The starting design was a 114-residue nanobody directed at an AraC-family transcriptional regulator from a Synechococcus strain. All structures and shifts in binding described here were computed, not measured.

Target sequence, possibly one domain of the protein: MDDLGRTIFSSRSSISQSCREQVGIGPMALLKQIRLQQVHHALRHREKRQLLACDTVQEVANHFGFHSRNHFARDYRNLFGEAPRQTLARSAA

Starting nanobody: QVQLVESGGGLVQVGGSLRLSCVVSGSILGFYLMGWYRQAPGKRREMVADIGQFGGANYAGSVKGRFTISRDNAKKTSYLQMNNVKPEDTGVYYCRLDADRDYWGQGTQVTVSS

A model of the two together, with the target as the first chain:
């Protein structure tokens, strides 16, 4: 398996084994990582937020399927080392 | 069972450099922040630096510009490069891992002497 982002989510058990072999994490964690990277990209880039019609951290997070604010904020900080609002603020400067 | 093991502590002269390492053993569920905290005698444990899984780093103001945190995700290791050390950097340095719960190492002593 050469690229896990597009095809690996069609069969949970088969995808789980392949993801662990290729990237060292399970497919649910990889999905969350990909979605968090999409949030990060959108918070960094105003043109992306305009395309999505999203202005706020909450709107961007909701767009990518994050509806629990507490879990999202912790995962985001653990992955990127900053809060989502800090990422957004850097794009405004 | 998750364990954090610090190494690299010791005696260092004022203005000198020291590199601390923290190795994580065991399996961690999800994403985790790796960090370094320190405690001088009679003081509260304070954050020194932390770093996200993709490399976003934060520093306490007292060490900014002198210390650098980094991590190697394949080796499950974080590093704290301490440059231009000062007497106030003396203390026990603890590795922290913020994940499904908090994990702490046993600490490694750093002593800055003139």

Numbering runs sequentially along each chain and follows no antibody scheme. All three binding loops gathered around the target's stretch from Arg74 to Gly81, where a helix ends. In CDR1, Phe31 lay against target Lys32, Gln33, Leu36, Asp75 and Leu79, and Leu33 against target Arg77 and Asn78. In CDR2, Gln53 and Phe54 made backbone hydrogen bonds to the helix end, Asn58 bonded to the backbone of target Gly81, and Asp50 formed a salt bridge with target Arg77. In CDR3, Asp98 and Ala99 held target Arg74 through a salt bridge and a backbone hydrogen bond, respectively.

Each mutant was made from, and compared with, the best design up to that point, called the baseline.

## Phe54→Leu

Phe54 in CDR2 rested against target Gln33, Gln37, Leu79 and Phe80. With Phe54→Leu, predicted binding went up sharply, and the mutant became the baseline. Leucine gave up target Gln33 but kept the other contacts and the backbone bond to Leu79. A smaller hydrophobic side chain may fit this patch more comfortably, though the contacts alone did not explain so large a gain.

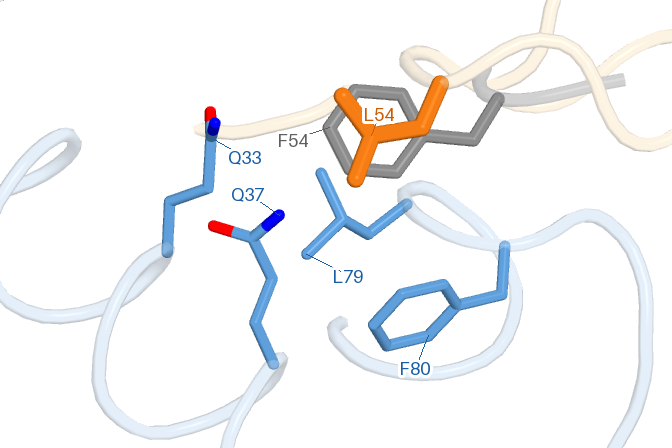
Phe54→Leu, with the old side chain in gray, the new one in orange, and target Gln33, Gln37, Leu79 and Phe80 in blue. Only one of the repeated predictions is pictured each time, with dashes for its possible hydrogen bonds; the description keeps to bonds found in a majority of the models.

## Gly56→Leu

Gly56 in CDR2 only grazed target Phe80 and Gly81. Given Gly56→Leu, modelled binding dropped steeply, and glycine stayed. The mutant could not be placed reliably on the target. Possibly a branched, nonpolar side chain was hard to accommodate beside the target's charged Glu82 and Arg90.

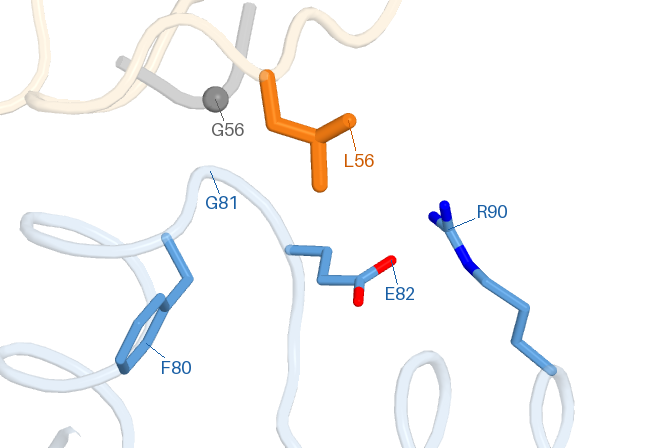
Gly56→Leu beside target Phe80, Gly81, Glu82 and Arg90.

## Gly56→Arg

The same lightly touching glycine was next replaced by arginine. Swapped into the baseline, this change left predicted binding about the same and was not kept. Arginine lay along target Phe80, Gly81 and Glu82 and formed a salt bridge with Glu82. That gain may have been offset by repulsion from nearby target Arg90 and by binder Leu54 losing touch with target Gln37.

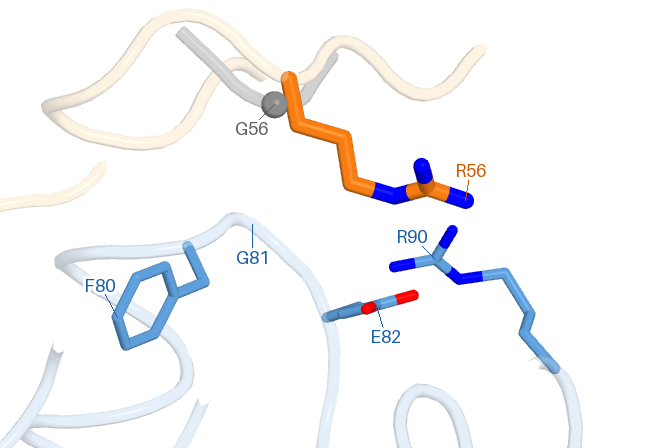
Gly56→Arg beside target Phe80, Gly81, Glu82 and Arg90.

## Phe31→Tyr, Gln53→His and Asp100→Glu

This mutant altered all three loops. Phe31 sat between the target helices bearing Leu36 and Leu79, Gln53 bonded to the backbone of target Asn78 and Leu79, and Asp100 brushed target Arg74. Predicted affinity decreased, and the baseline stood.

Tyr31 kept the packing but lost a backbone bond to target Asn78, His53 matched glutamine's contacts, and Glu100 made no lasting contact. Bonds gained from Gly56 to target Phe80 and from Asp98 to target Arg74 did not make up the difference. Burying tyrosine's hydroxyl may have been costly, but that change was not tested alone.

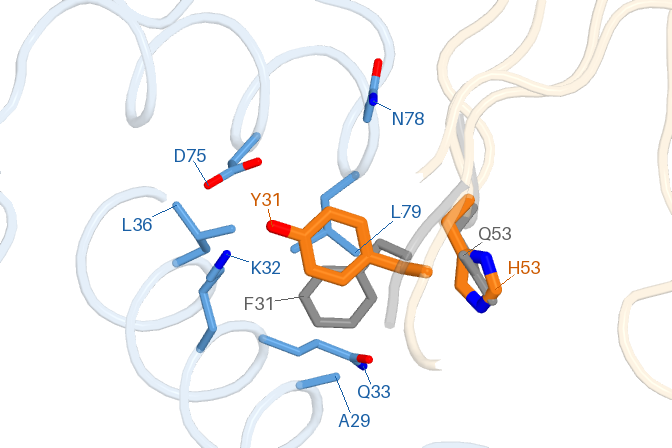
Phe31→Tyr and Gln53→His near target Lys32, Leu36, Asn78 and Leu79, with the old binder laid onto the new pose.

## Leu33→Ile, Asp50→Lys and Gly56→Ala

In the baseline, Leu33 touched target Asn78, Asp50 paired with target Arg77, and Gly56 skimmed target Phe80 and Gly81. With the three changes, computed binding went far down, and none was kept. No dependable structure of the complex emerged. Facing target Arg77 with a positive lysine is the likeliest cause, although the other two changes may have contributed.

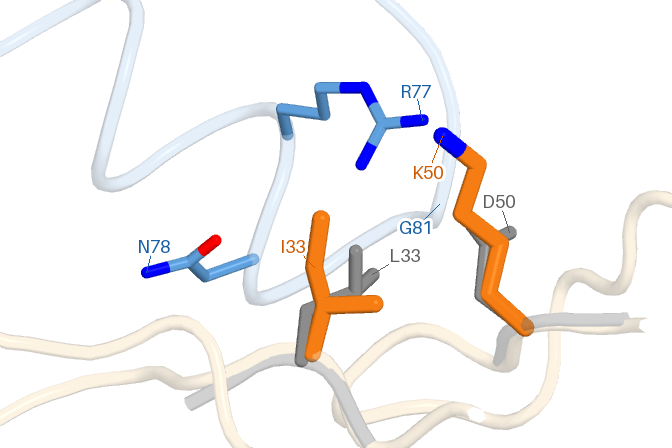
Leu33→Ile and Asp50→Lys laid onto the earlier pose, with target Arg77, Asn78 and Gly81.

## Gln53→Phe

Gln53 in CDR2 leaned on target Leu79 and made backbone bonds to it and to Asn78. Given Gln53→Phe, predicted binding rose, and the change joined the baseline. Phenylalanine kept the same contacts. Elsewhere, Asp98 regained its starting salt bridge to target Arg74 and settled against target Asn78, while Phe31 lost its backbone bond to that asparagine. The ring probably covered the nonpolar Leu79 better than an amide had.

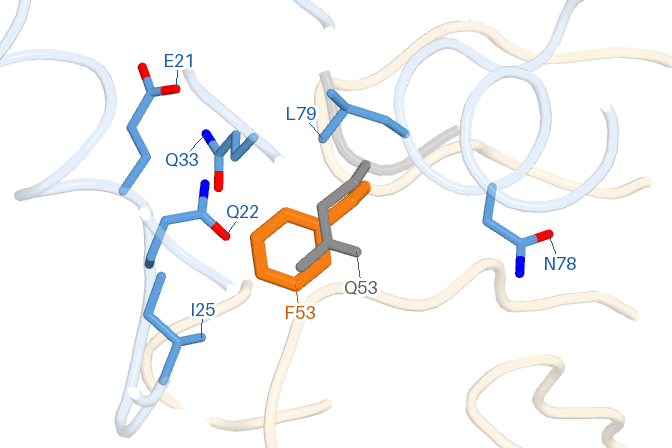
Gln53→Phe with target Ile25, Gln33, Asn78 and Leu79.

## Leu29→Pro, Gly30→Arg and Gly56→Lys

All three old residues made only glancing contact: Leu29 with target Gly24 and Ala29, Gly30 with target Ile25 and Ala29, and Gly56 with target Phe80 and Gly81. Swapped into the baseline, the changes boosted predicted binding, and all were carried forward.

Pro29 made a backbone bond with target Gly26, and Arg30 formed a salt bridge with target Asp75 despite lying near the positive Lys32. Lys56 rested on target Glu82, while Leu54 let go of target Gln37. Proline may have stiffened CDR1 while the basic residues complemented the target's acids, but the credit could not be divided.

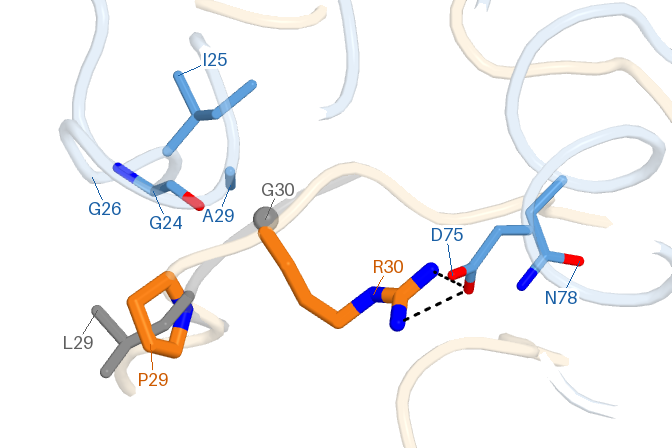
Gly30→Arg and Leu29→Pro with target Ile25, Gly26, Ala29 and Asp75.

## Arg30→Lys, Leu33→Arg and Asp98→Pro

Arg30 and Asp98 held salt bridges to target Asp75 and Arg74, respectively, and Leu33 lay on target Arg77 and Asn78. This mutant's predicted affinity decreased greatly, and it was set aside.

Both salt bridges vanished, with Lys30 resting on target Ala29 and Pro98 scarcely reaching target Asn78. Arg33 hydrogen-bonded to that asparagine but brought positive charge next to target Arg77. Pro29 also lost its bond to target Gly26, and Phe31 lost target Lys32 and Leu36. Poorer charge pairing plausibly accounted for much of the decline.

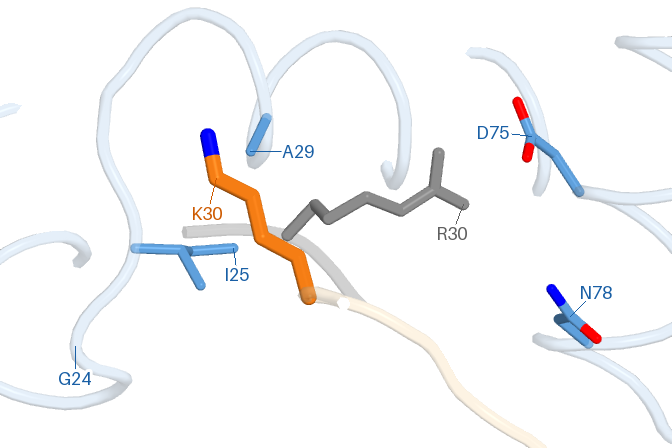
Arg30→Lys with target Ile25, Ala29, Asp75 and Asn78.

## Phe31→Leu

Phe31 in CDR1 spanned two target helices, touching Lys32, Gln33 and Leu36 on one and Asp75, Asn78 and Leu79 on the other. With Phe31→Leu, modelled binding went down sharply, so phenylalanine stayed. Leucine reached only target Ile25, Gln33 and Leu79, and Pro29 lost its bond to target Gly26. The shorter side chain apparently could not fill the space between the helices.

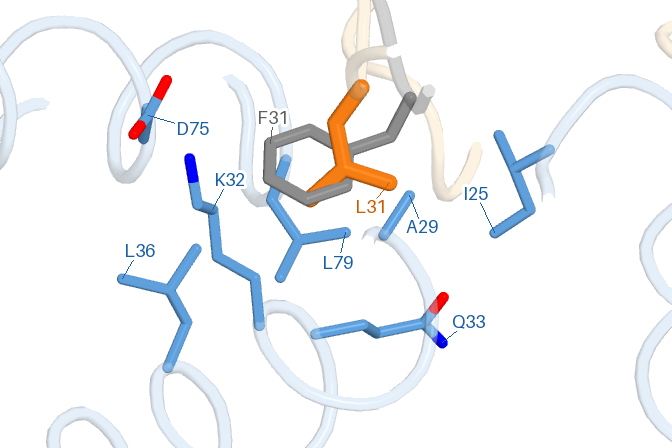
Phe31→Leu among target Ile25, Lys32, Gln33, Leu36, Asp75 and Leu79.

## Tyr32→Val, Leu54→Pro and Ala99→Val

Tyr32 grazed target Asn78, Leu54 lay on target Leu79 and Phe80 with a backbone bond to Leu79, and the Ala99 backbone bonded to target Arg74. Given these changes, predicted binding dropped heavily, and the baseline held. The mutant had no trustworthy placement. Proline lacks a backbone NH and may have broken the bond to target Leu79, though the valines could also have mattered.

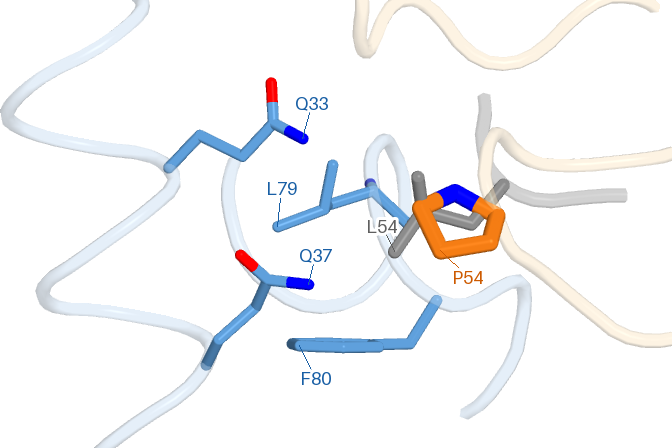
Leu54→Pro laid onto the earlier pose, with target Gln33, Gln37, Leu79 and Phe80.

## Leu33→Gln

Binder Leu33 in CDR1 lay against target Arg77 and Asn78. Swapped into the baseline, Leu33→Gln severely impaired computed binding and was discarded. With no convincing complex, the new contacts were unknown. Although both target residues are polar, leucine probably covered their carbon atoms, in a spot where a buried amide would shed water without finding good partners.

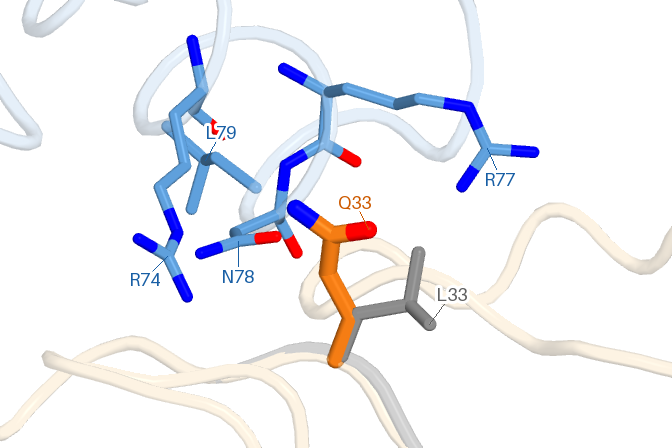
Binder Leu33→Gln laid onto the earlier pose, with target Arg74, Arg77, Asn78 and Leu79.

## Gly52→Met

Gly52 in CDR2 lightly touched the whole target run from Arg77 to Gly81. The Gly52→Met mutant's predicted affinity decreased greatly, and glycine was retained. The mutant's position on the target was uncertain. Having no side chain here likely let CDR2 come close enough to form its backbone bonds, leaving no room for methionine.

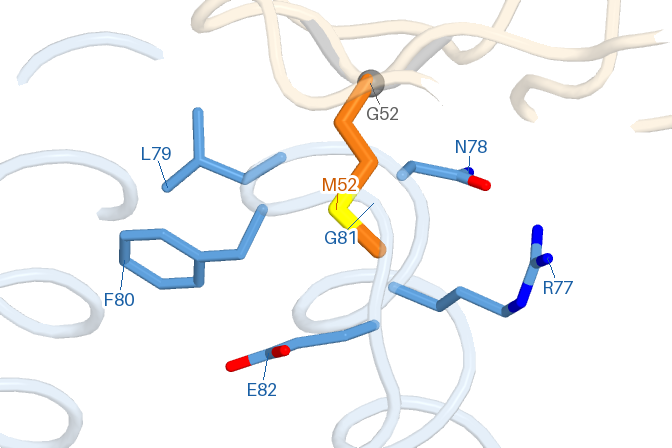
Gly52→Met laid onto the earlier pose, with target Arg77 through Glu82.

## Phe53→Ile

Phe53 covered target Leu79 and bonded to the backbone there and at Asn78. With Phe53→Ile, expected binding went far down, and the change was dropped. Isoleucine preserved those contacts, and Phe31 regained its backbone bond to target Asn78. However, Pro29 lost target Gly26, and Arg30 left both target Asp75 and Lys32. The flat ring may have supported neighbouring CDR1 in a way that a β-branched side chain could not.

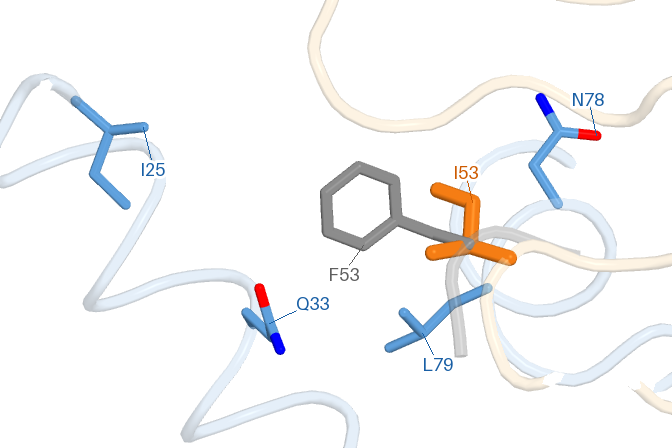
Phe53→Ile with target Ile25, Gln33, Asn78 and Leu79.

## Tyr32→His, Gly52→Leu and Phe53→Tyr

Tyr32 brushed target Asn78, Gly52 skimmed the helix end, and Phe53 sat on target Leu79. Given the three changes, modelled binding dropped steeply, and none was adopted. No reliable arrangement was found. Crowding at position 52 would agree with the methionine result, but the other changes were not examined separately.

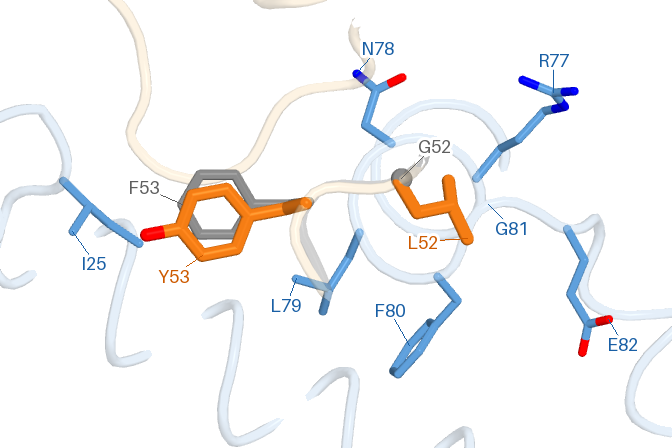
Phe53→Tyr and Gly52→Leu laid onto the earlier pose, with target Ile25 and Arg77 through Glu82.

## Arg30→Lys, Phe31→Met and Leu54→Tyr

Arg30 paired with target Asp75, Phe31 bridged the two helices, and Leu54 rested on target Leu79 and Phe80. Swapped into the baseline, these changes strongly impaired predicted binding and were not kept.

Lys30 preserved the salt bridge, and Tyr54 added hydrogen bonds to target Gln33 and Gln37. Met31, however, touched only target Ile25, Gln33 and Leu79, and Pro29 lost its bond to target Gly26. Thinner packing at 31, perhaps along with the return of a bulky ring at 54, seems to have outweighed the new bonds.

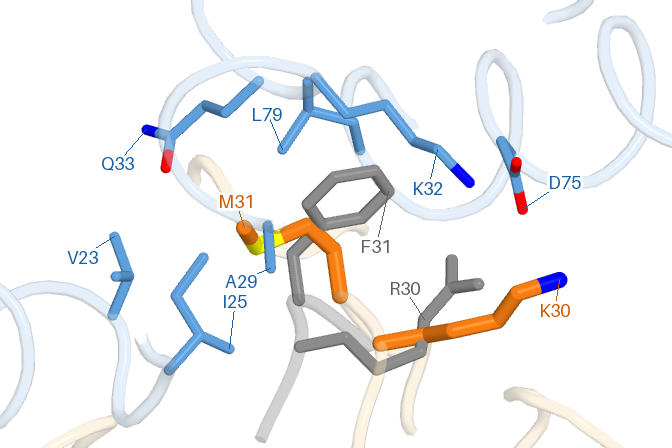
Phe31→Met and Arg30→Lys with target Ile25, Lys32, Gln33, Asp75 and Leu79.

## Phe31→Met

Here methionine replaced the helix-bridging Phe31 with no other change. The mutant's computed affinity decreased, and the baseline stood. Methionine kept target Lys32, Gln33, Leu36 and Leu79 but missed Asp75 and Asn78, and Pro29 again lost target Gly26. Its longer reach may explain why it cost less than leucine, while still falling short of the ring.

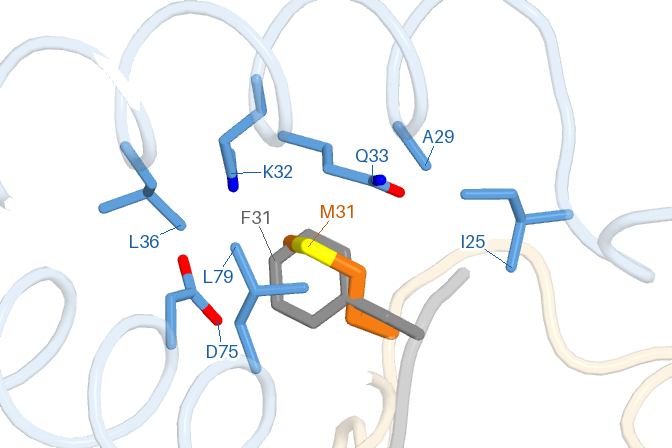
Phe31→Met among target Lys32, Gln33, Leu36, Asp75 and Leu79.

## Leu54→Arg

Leu54 sat on the nonpolar pair of target Leu79 and Phe80. With Leu54→Arg, predicted binding went down sharply, and leucine remained. The mutant found no well-defined position on the target. A long, charged side chain was probably a poor match for a patch that had favored compact leucine even over phenylalanine.

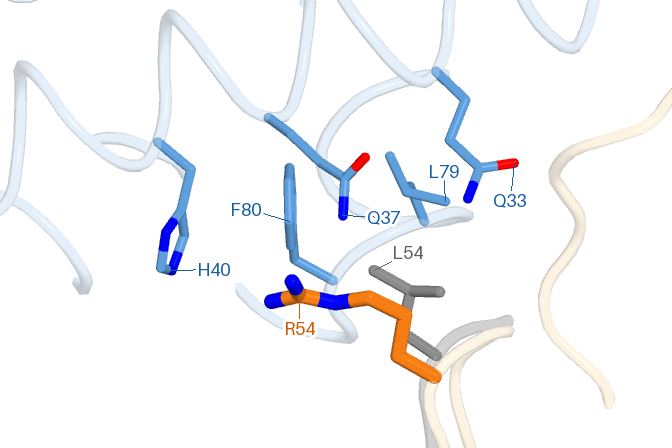
Leu54→Arg laid onto the earlier pose, with target Gln37, His40, Leu79 and Phe80.

## Tyr32→Asp

Tyr32 in CDR1 made only faint contact with target Asn78. Given Tyr32→Asp, modelled binding dropped, and tyrosine was kept. Aspartate touched the same residue just as faintly, so the contacts did not explain the loss. Tyrosine may have helped hold the binder's own loops in shape.

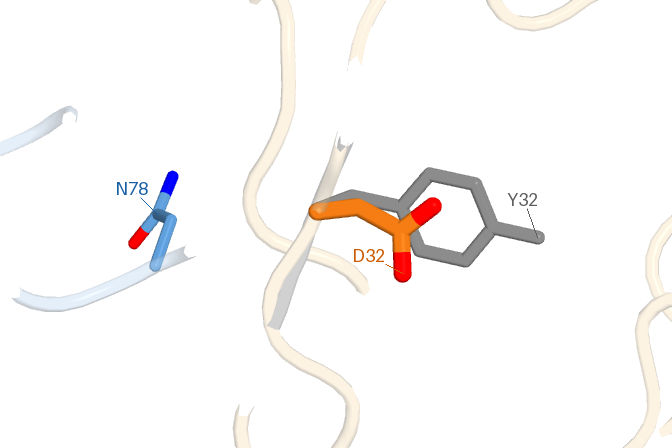
Tyr32→Asp beside target Asn78.

## The best design and what the target favors

The best design carried Leu29→Pro, Gly30→Arg, Gln53→Phe, Phe54→Leu and Gly56→Lys. It was predicted to bind far better than the starting nanobody, and its interface was modelled with confidence.

Final sequence: QVQLVESGGGLVQVGGSLRLSCVVSGSIPRFYLMGWYRQAPGKRREMVADIGFLGKANYAGSVKGRFTISRDNAKKTSYLQMNNVKPEDTGVYYCRLDADRDYWGQGTQVTVSS

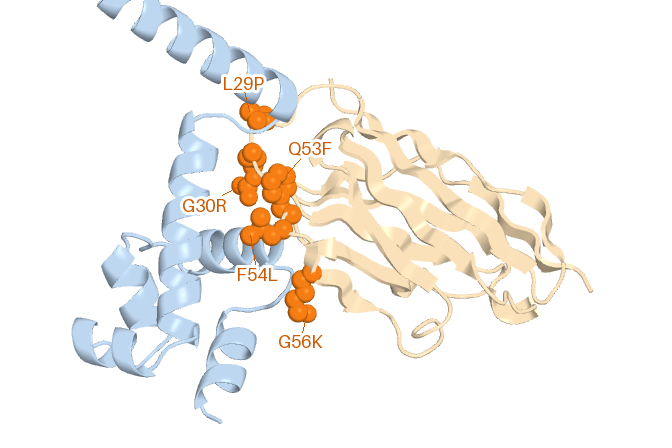
The final complex, with the target in pale blue, the binder in pale orange, and side chains that differ from the start as orange spheres.

The predictions favored a hydrophobic cluster around target Leu79, with a particular shape at each binder position: phenylalanine at 31 to span the two helices, phenylalanine at 53, and compact leucine at 54. Beside it they favored leucine at 33 and glycine at 52, with the backbone of 53 and 54 free to hydrogen-bond to the helix end.

Around this core, the preferred design matched charges, pairing binder Asp50 with target Arg77, Asp98 with target Arg74, and Arg30 with target Asp75. Pro29, Arg30 and Lys56 were supported only as a group.

The single changes to avoid, by these predictions, were leucine or methionine at 31, aspartate at 32, glutamine at 33, methionine at 52, isoleucine at 53, arginine at 54 and leucine at 56. Combined changes also argued, less directly, against proline at 54 or 98 and against positive charge facing target Arg77.